# Reading a nanobody interface on adenosylmethionine decarboxylase

The surface covered by this nanobody lay on an archaeal adenosylmethionine decarboxylase, an enzyme of polyamine synthesis. It comprised two helical stretches and a loop, with hydrophobic side chains interspersed among charged and polar ones.

Target sequence: MKIKKLHGLGNHLMLDGYSEAEIHNTMFIENILMGIVKQVKMNAISKPLVINHTADDNLESGITGVIILAESSITIHTYPNKKWFTLDIYSCNEFDIGSAINFLVDKLKVTKYKKQIIMRGEDI

Starting nanobody: QVQLVESGGGLVQPGGSLRLSCVDSRSDFRYYYKNWYRQAPGKERELVAALLGEGITEYADSVKGRFTISRDNAKNTVYLQMRDLKPEDTAVYYCNLESIFPGGDNPWGQGTQVTVSS

Folding the sequences together gives this model.
């Protein structure tokens, strides 16, 4: 195993899944973003940006939400007509990934999910 | 200038109910986490309920199923509905707002007494 130089200690959580929550509701998604920020013990440096997008194919319609943190960002994409979402938490600092997943599974009423956890900032 | 005004405390028998209210006069109420804490005599202040967003709540284990936090954004008010009260719920209850922004103001109310006694 090679130990490579790191440019930062960036953990990237990717969570994709099926949700029975109200993922068509922009206020709900805004609240999810605020809740994640609290759960990972960080602070927002911007208001959440939450936009509902109507596509020609209704299966692709949904919400994109973003909240910017001092050294981190959180994004979510929902597809209410598929009951599907994808979510990213990228941070330059450590955060409790297990707590973040538990919060999201509970509050998004996740029925099935896949997670990927990647450390970023490794030298190339 | 931030002013949190709590009300709804009092003396109640075991098994009774009370609803606490906390009114905040600020226009940006939406971007604060809403918390209720309590402090019993000789004990540390503890988080009782948190509202992280509409429908997104957390509760201390000791009050789950009995207490409900909610809000009314039109009135800038957060509520704590307390049911099936027990003597161990006796405490001063405090409303607290917690900004989502760094360096934000995190005001506290002055507290309202809840006493559960037969």
């Amino acid at each position: 195993m090679k130990i490579k130089k790191l440019h930062g200690l960036g953990n990237h959580l990717m969570l994709d899944g099926y949700s029975e929550a109200e993922i068509h509701n922009t206020m709900f998604i805004e609240n999810i973003l605020m809740g994640i920020v609290k759960q990972v013990k960080m602070n927002a440096i911007s208001k959440p940006l939450v936009i509902n997008h109507t596509a020609d194919d209704n299966l692709e319609s949904g919400i994109t939400g973003v909240i910017i943190l001092a050294e981190s960002s959180i994004t979510i994409h929902t597809y209410p007509n598929k009951k599907w979402f994808t979510l990213d938490i990228y941070s330059c600092n450590e955060f409790d990934i297990g707590s973040a997943i538990n919060f999201l599974v509970d509050k998004l009423k996740v029925t099935k999910y896949k997670k990927q956890i990647i450390m970023r900032g490794e030298d190339i | 200038q931030v002013q949190l005004v709590e009300s709804g405390g009092g003396l109640v028998q075991p098994g009774g109910s009370l609803r606490l209210s906390c009114v905040d006069s600020r226009s940006d109420f939406r971007y604060y986490y809403k918390n209720w804490y309590r402090q019993a005599p000789g004990k540390e202040r503890e988080l009782v309920a948190a509202l992280l967003g509409e429908g997104i709540t957390e509760y201390a284990d000791s009050v789950k199923g009995r207490f409900t936090i909610s809000r009314d954004n039109a009135k800038n008010t957060v509520y704590l509905q307390m049911r099936d009260l027990k003597p161990e719920d006796t405490a001063v209850y405090y409303c607290n707002l917690e900004s989502i922004f760094p360096g934000g103001d995190n005001p506290w109310g002055q507290g309202t007494q809840v006493t559960v006694s037969s």

Numbering runs sequentially along each chain and follows no antibody scheme. Every structure, and every rise or fall in binding, came from computation and went untested by experiment.

## Round 1: Pro102Gly

We began in the binder's CDR3, where Pro102 rested against target Asn43. Pro102Gly was predicted to boost binding and was kept. The glycine only grazed Asn43, so added contact did not explain the gain; removing proline's rigid ring may have let the loop settle more comfortably.

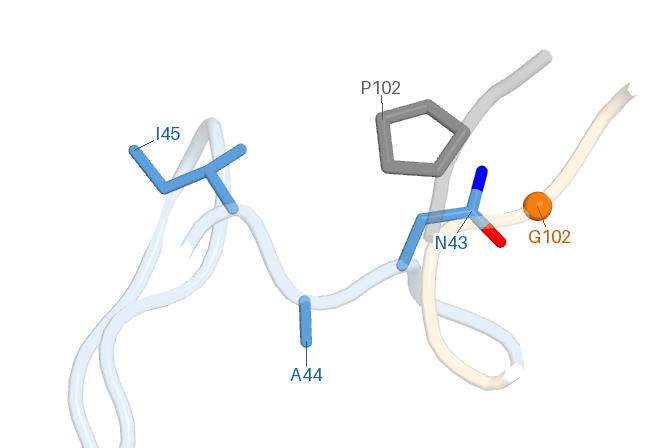
Pro102Gly beside target Asn43, Ala44 and Ile45, with the old side chain in gray, the new in orange and the target's residues in blue. Here and below, any dashes link polar atoms that lie close in one sampled model; a bond that most other predictions lack is treated as absent in the text.

## Round 2: Gly55Asp/Ile56Phe

In CDR2, Gly55 had no lasting target contact, while Ile56 sat among target Phe28, Asn31, Ile32, Phe103 and Lys107. Gly55Asp/Ile56Phe outperformed the best design so far in silico and replaced it.

Asp55 hydrogen-bonded to target Asn31, and Phe56 kept isoleucine's neighbors, perhaps filling that partly aromatic patch better. Elsewhere, binder Tyr31 and Glu54 gained hydrogen bonds while Thr57 lost one. Neither mutation could be credited alone.

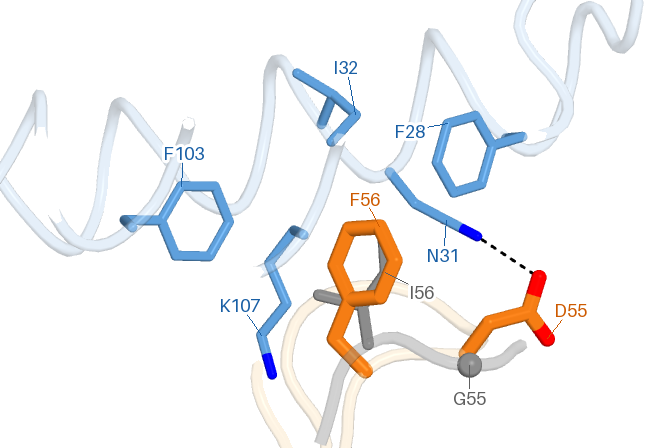
Gly55Asp/Ile56Phe with target Phe28, Asn31, Ile32, Phe103 and Lys107.

## Round 3: Asp28Glu

Asp28Glu lengthened a CDR1 residue that formed a salt bridge with target Lys47. Predicted binding stayed about the same, so aspartate remained. Glutamate made the same bridge, suggesting that the flexible lysine could accommodate either length.

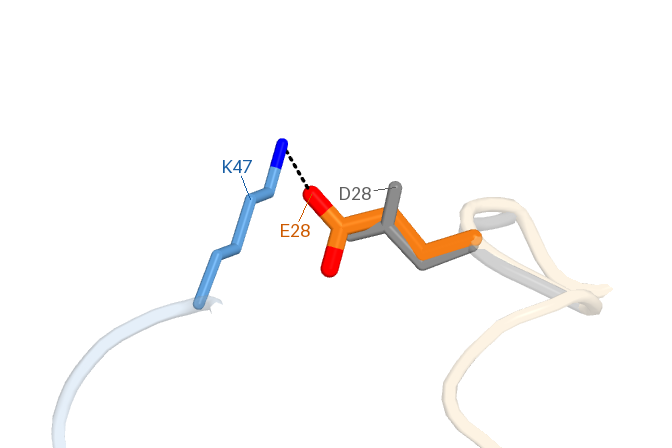
Asp28Glu next to target Lys47.

## Round 4: Phe29Asp

Next door, Phe29Asp replaced a binder ring that had no steady partner on the target. The mutation was predicted to boost binding and was carried forward.

Asp29 had no steady partner either, but hydrogen bonds appeared from binder Arg30, Asn35 and Thr57 to target Asn31, Lys38 and Lys107, respectively, while binder Glu54 let go of Asn31. The benefit was probably indirect, through a shift in how the loops sat.

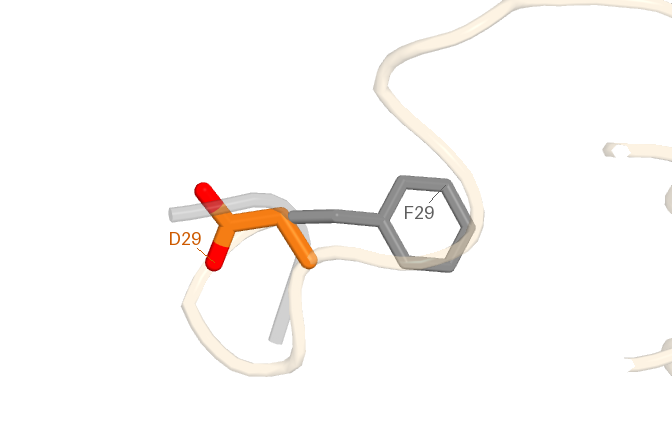
Phe29Asp, with no target residue near enough to be drawn.

## Round 5: Leu52Asn/Ile100Met

By now, Leu52 in CDR2 touched target Met34. Ile100 in CDR3 lay against target Met34 and Ala44, sharing a backbone hydrogen bond with the latter. In silico, Leu52Asn/Ile100Met underperformed the best design so far and was dropped.

Met100 preserved those contacts and added target Val37, but Asn52 disengaged, and binder Thr57 lost its bond to target Lys107. Losing hydrophobic contact at position 52 was a plausible cost, although methionine may have contributed.

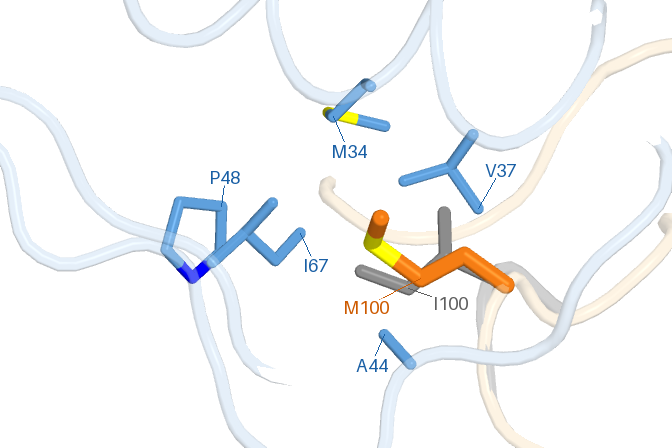
Ile100Met among target Met34, Val37, Ala44, Pro48 and Ile67.

## Round 6: Tyr31Phe/Leu52Arg

Tyr31 in CDR1 hydrogen-bonded to target Glu30 and nestled against Glu30, Met34, Lys47 and Pro48; binder Leu52 still touched Met34. Together, Tyr31Phe/Leu52Arg were predicted to diminish binding, and neither was kept.

Phe31 retained its neighbors but lacked the hydroxyl for the hydrogen bond, while Arg52 brought positive charge against target Lys38. Binder Arg30 and Asn35 also lost hydrogen bonds. The missing hydroxyl, charge repulsion or both could have been responsible.

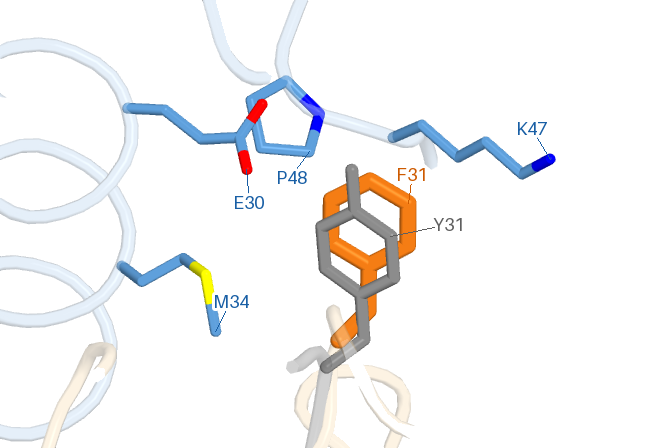
Tyr31Phe with target Glu30, Met34, Lys47 and Pro48.

## Round 7: Leu52Val/Phe101Tyr

Leu52Val/Phe101Tyr changed the leucine beside target Met34 and a CDR3 ring lying along target Ala44, Ile45, Ser46 and Lys47. This pair outperformed its parent in silico, becoming the best design so far.

Val52 touched target Gly35 as well as Met34, and Tyr101 held the loop contacts except Lys47. A compact hydrophobic residue may have suited the helix surface, but valine's effect was not separated from tyrosine's.

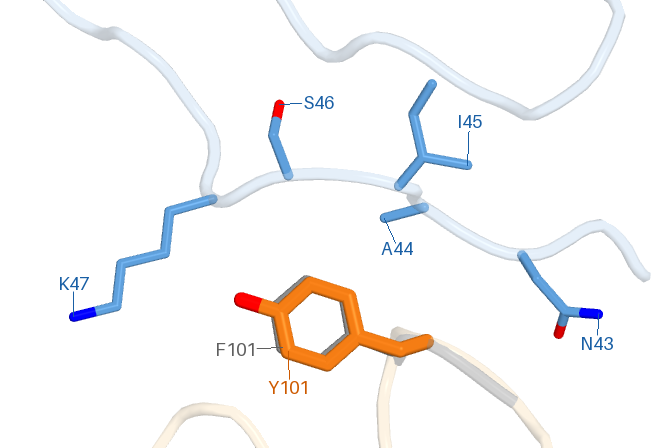
Phe101Tyr along the target loop from Asn43 to Lys47.

## Round 8: Tyr31Arg/Tyr33Asn

Tyr31Arg/Tyr33Asn exchanged two CDR1 tyrosines. Tyr31 spanned target Glu30, Met34, Lys47 and Pro48, while Tyr33 leaned on target Met34 and Lys38 and hydrogen-bonded to the Met34 backbone. The pair was predicted to diminish binding sharply and was discarded.

The nanobody could no longer be placed reliably, leaving no new contacts to interpret. Removing both rings around Met34 probably dismantled a central part of the interface.

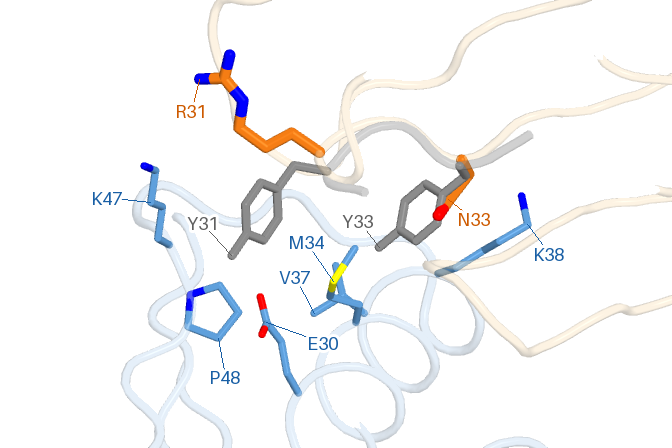
Tyr31Arg/Tyr33Asn with target Glu30, Met34, Val37, Lys38, Lys47 and Pro48.

## Round 9: Phe56Asn

Binder Phe56 occupied the patch formed by target Phe28, Asn31, Ile32, Phe103 and Lys107. With Phe56Asn, the design underperformed in silico, so phenylalanine stayed.

Asn56 bonded to the backbone of target Asn31 and still touched Lys107, and binder Asp55 regained a bond to Asn31. These polar gains apparently could not repay the lost contact with the hydrophobic residues.

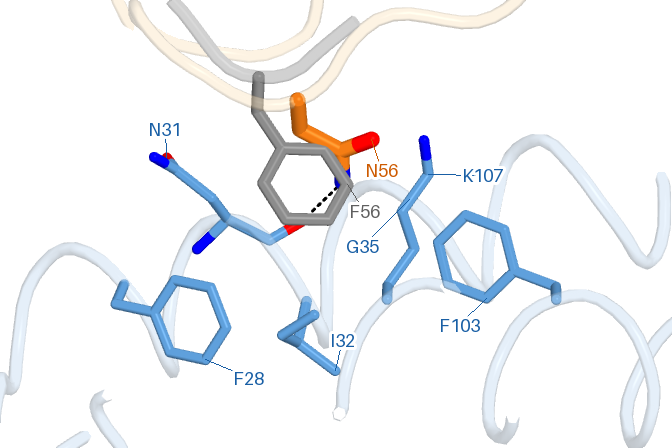
Phe56Asn facing target Phe28, Asn31, Ile32, Gly35, Phe103 and Lys107.

## Round 10: Gly102Lys

Gly102Lys gave a long side chain to the CDR3 glycine that brushed target Asn43. Predicted binding was essentially unchanged, and glycine was retained.

Lys102 reached target Ala70 and formed a backbone hydrogen bond with Ala44. Its CDR3 neighbors gained contacts too, whereas binder Glu58 lost some, so the changes may have canceled. Lysine's parity with glycine also fit the idea that escaping proline was what had mattered.

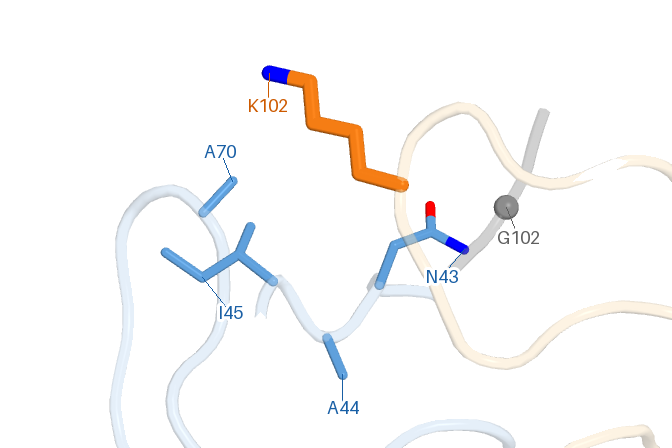
Gly102Lys near target Asn43, Ala44, Ile45 and Ala70.

## Round 11: Tyr31Phe/Asn35Ser

Binder Tyr31 and Asn35 hydrogen-bonded to target Glu30 and Lys38, respectively. Tyr31Phe/Asn35Ser underperformed the best design so far by a wide margin in silico and was set aside.

Phe31 kept the ring contacts without the bond, and Ser35 had no stable reach to the target. Binder Arg30 and Thr57 lost hydrogen bonds as well. The polar network seemed to have unraveled, though each mutation's share was unknown.

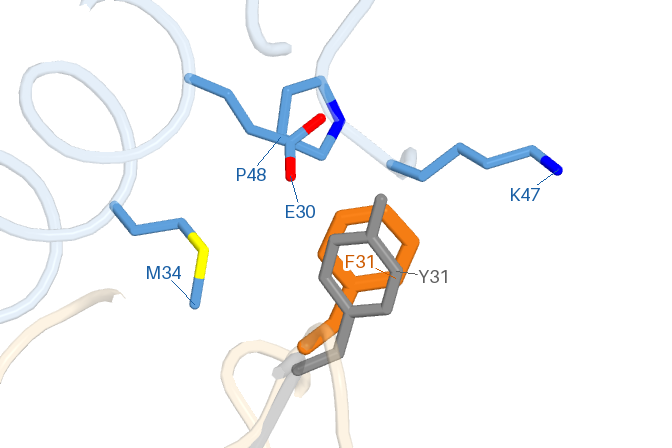
Tyr31Phe amid target Glu30, Met34, Lys47 and Pro48.

## Round 12: Tyr31Trp

Tyr31Trp changed only the binder tyrosine bonded to target Glu30. The larger ring was predicted to diminish binding and was not adopted.

Trp31 touched the same target residues but made no hydrogen bond to Glu30, and binder Glu58 lost contacts. As in both phenylalanine variants, an aromatic ring alone appeared insufficient, although tryptophan's bulk may also have mattered.

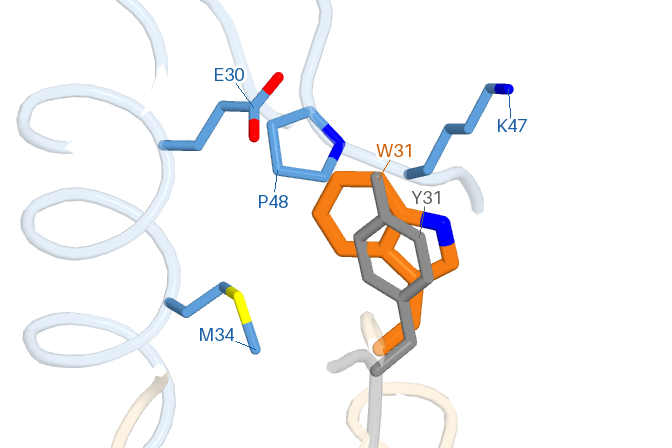
Tyr31Trp against target Glu30, Met34, Lys47 and Pro48.

## Round 13: Glu58Leu

In CDR2, Glu58 touched target Phe103 and formed a salt bridge with Lys107, but also lay near the target's negatively charged Asp106. Glu58Leu performed about as well as the best design so far in silico, and glutamate stayed.

Leu58 kept only the Phe103 contact. Removing an attraction and a repulsion together probably left little net change.

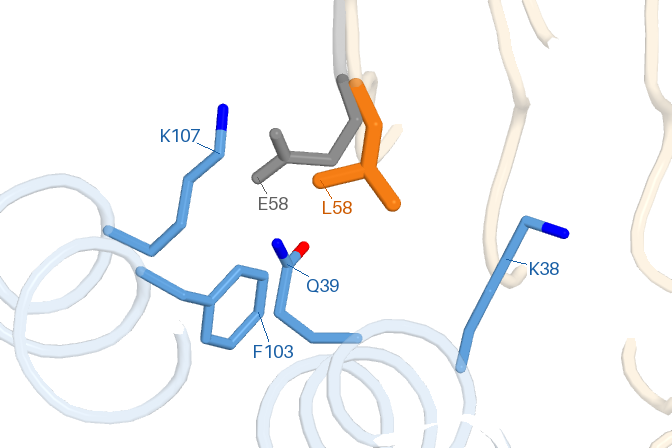
Glu58Leu with target Lys38, Gln39, Phe103 and Lys107.

## Round 14: Tyr33Asp

Tyr33Asp replaced the binder ring that lay across target Met34 and Lys38 and bonded to the Met34 backbone. This mutation was predicted to diminish binding severely and was rejected.

No dependable arrangement of the complex emerged. Even with Lys38 nearby, a short acid apparently could not substitute for tyrosine's reach and broad surface.

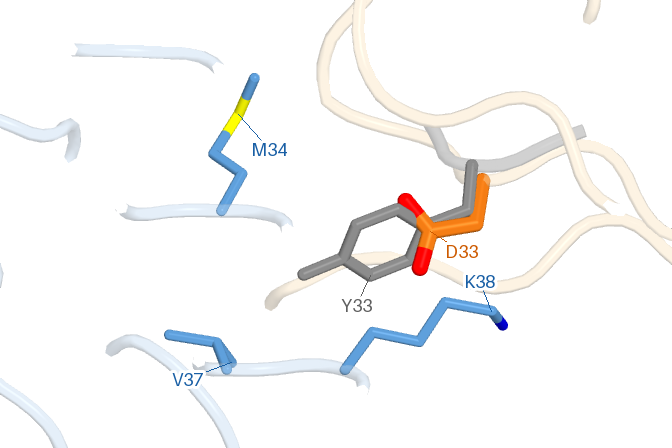
Tyr33Asp beside target Met34, Val37 and Lys38.

## Round 15: Arg30Trp

Binder Arg30 rested on target Met27, formed a salt bridge with Glu30 and hydrogen-bonded to Asn31. Arg30Trp greatly underperformed in silico, leaving arginine in place.

Trp30 held only the Met27 contact, suggesting that arginine's value lay largely in its charged, hydrogen-bonding tip.

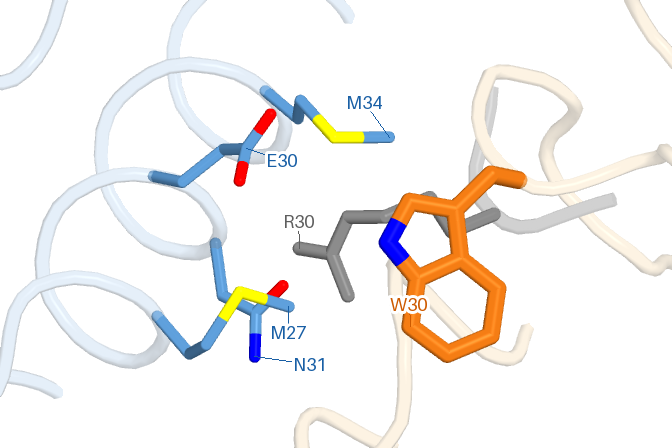
Arg30Trp with target Met27, Glu30, Asn31 and Met34.

## What this target wanted from a binder

The overall best design came from round 7 and carried Phe29Asp/Leu52Val/Gly55Asp/Ile56Phe/Phe101Tyr/Pro102Gly. It far outperformed the starting nanobody in silico, with a confidently modeled interface.

Final sequence: QVQLVESGGGLVQPGGSLRLSCVDSRSDDRYYYKNWYRQAPGKERELVAALVGEDFTEYADSVKGRFTISRDNAKNTVYLQMRDLKPEDTAVYYCNLESIYGGGDNPWGQGTQVTVSS

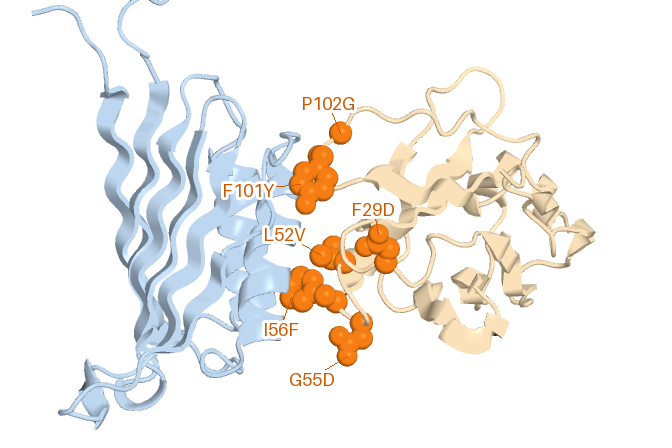
The whole final complex, with the target in pale blue, the binder in pale orange and side chains that differ from the start as orange spheres.

The predictions favored preserving CDR1's hold on the target helix around Met34. That meant arginine at binder position 30 to pair with target Glu30, and tyrosines at 31 and 33 to combine ring contact with hydrogen bonding. Binder Asn35 and Glu98 supplied partners for target Lys38, though Asn35 was never changed alone and Glu98 was never changed at all.

In CDR2, they favored a large hydrophobic residue at 56 against target Phe28, Ile32 and Phe103 and, less certainly, a compact one at 52. In CDR3, the preferred design laid Ile100 and Tyr101 along the target loop at Ala44, with no proline at 102. Aspartate was favored over phenylalanine at binder position 29 despite having no steady contact, while positions 28 and 58 tolerated the alternatives tried.

The predictions argued against replacing the rings at 33 or 56 with small polar residues, against giving up the bonds to target Glu30 and, tentatively, against placing positive charge beside target Lys38.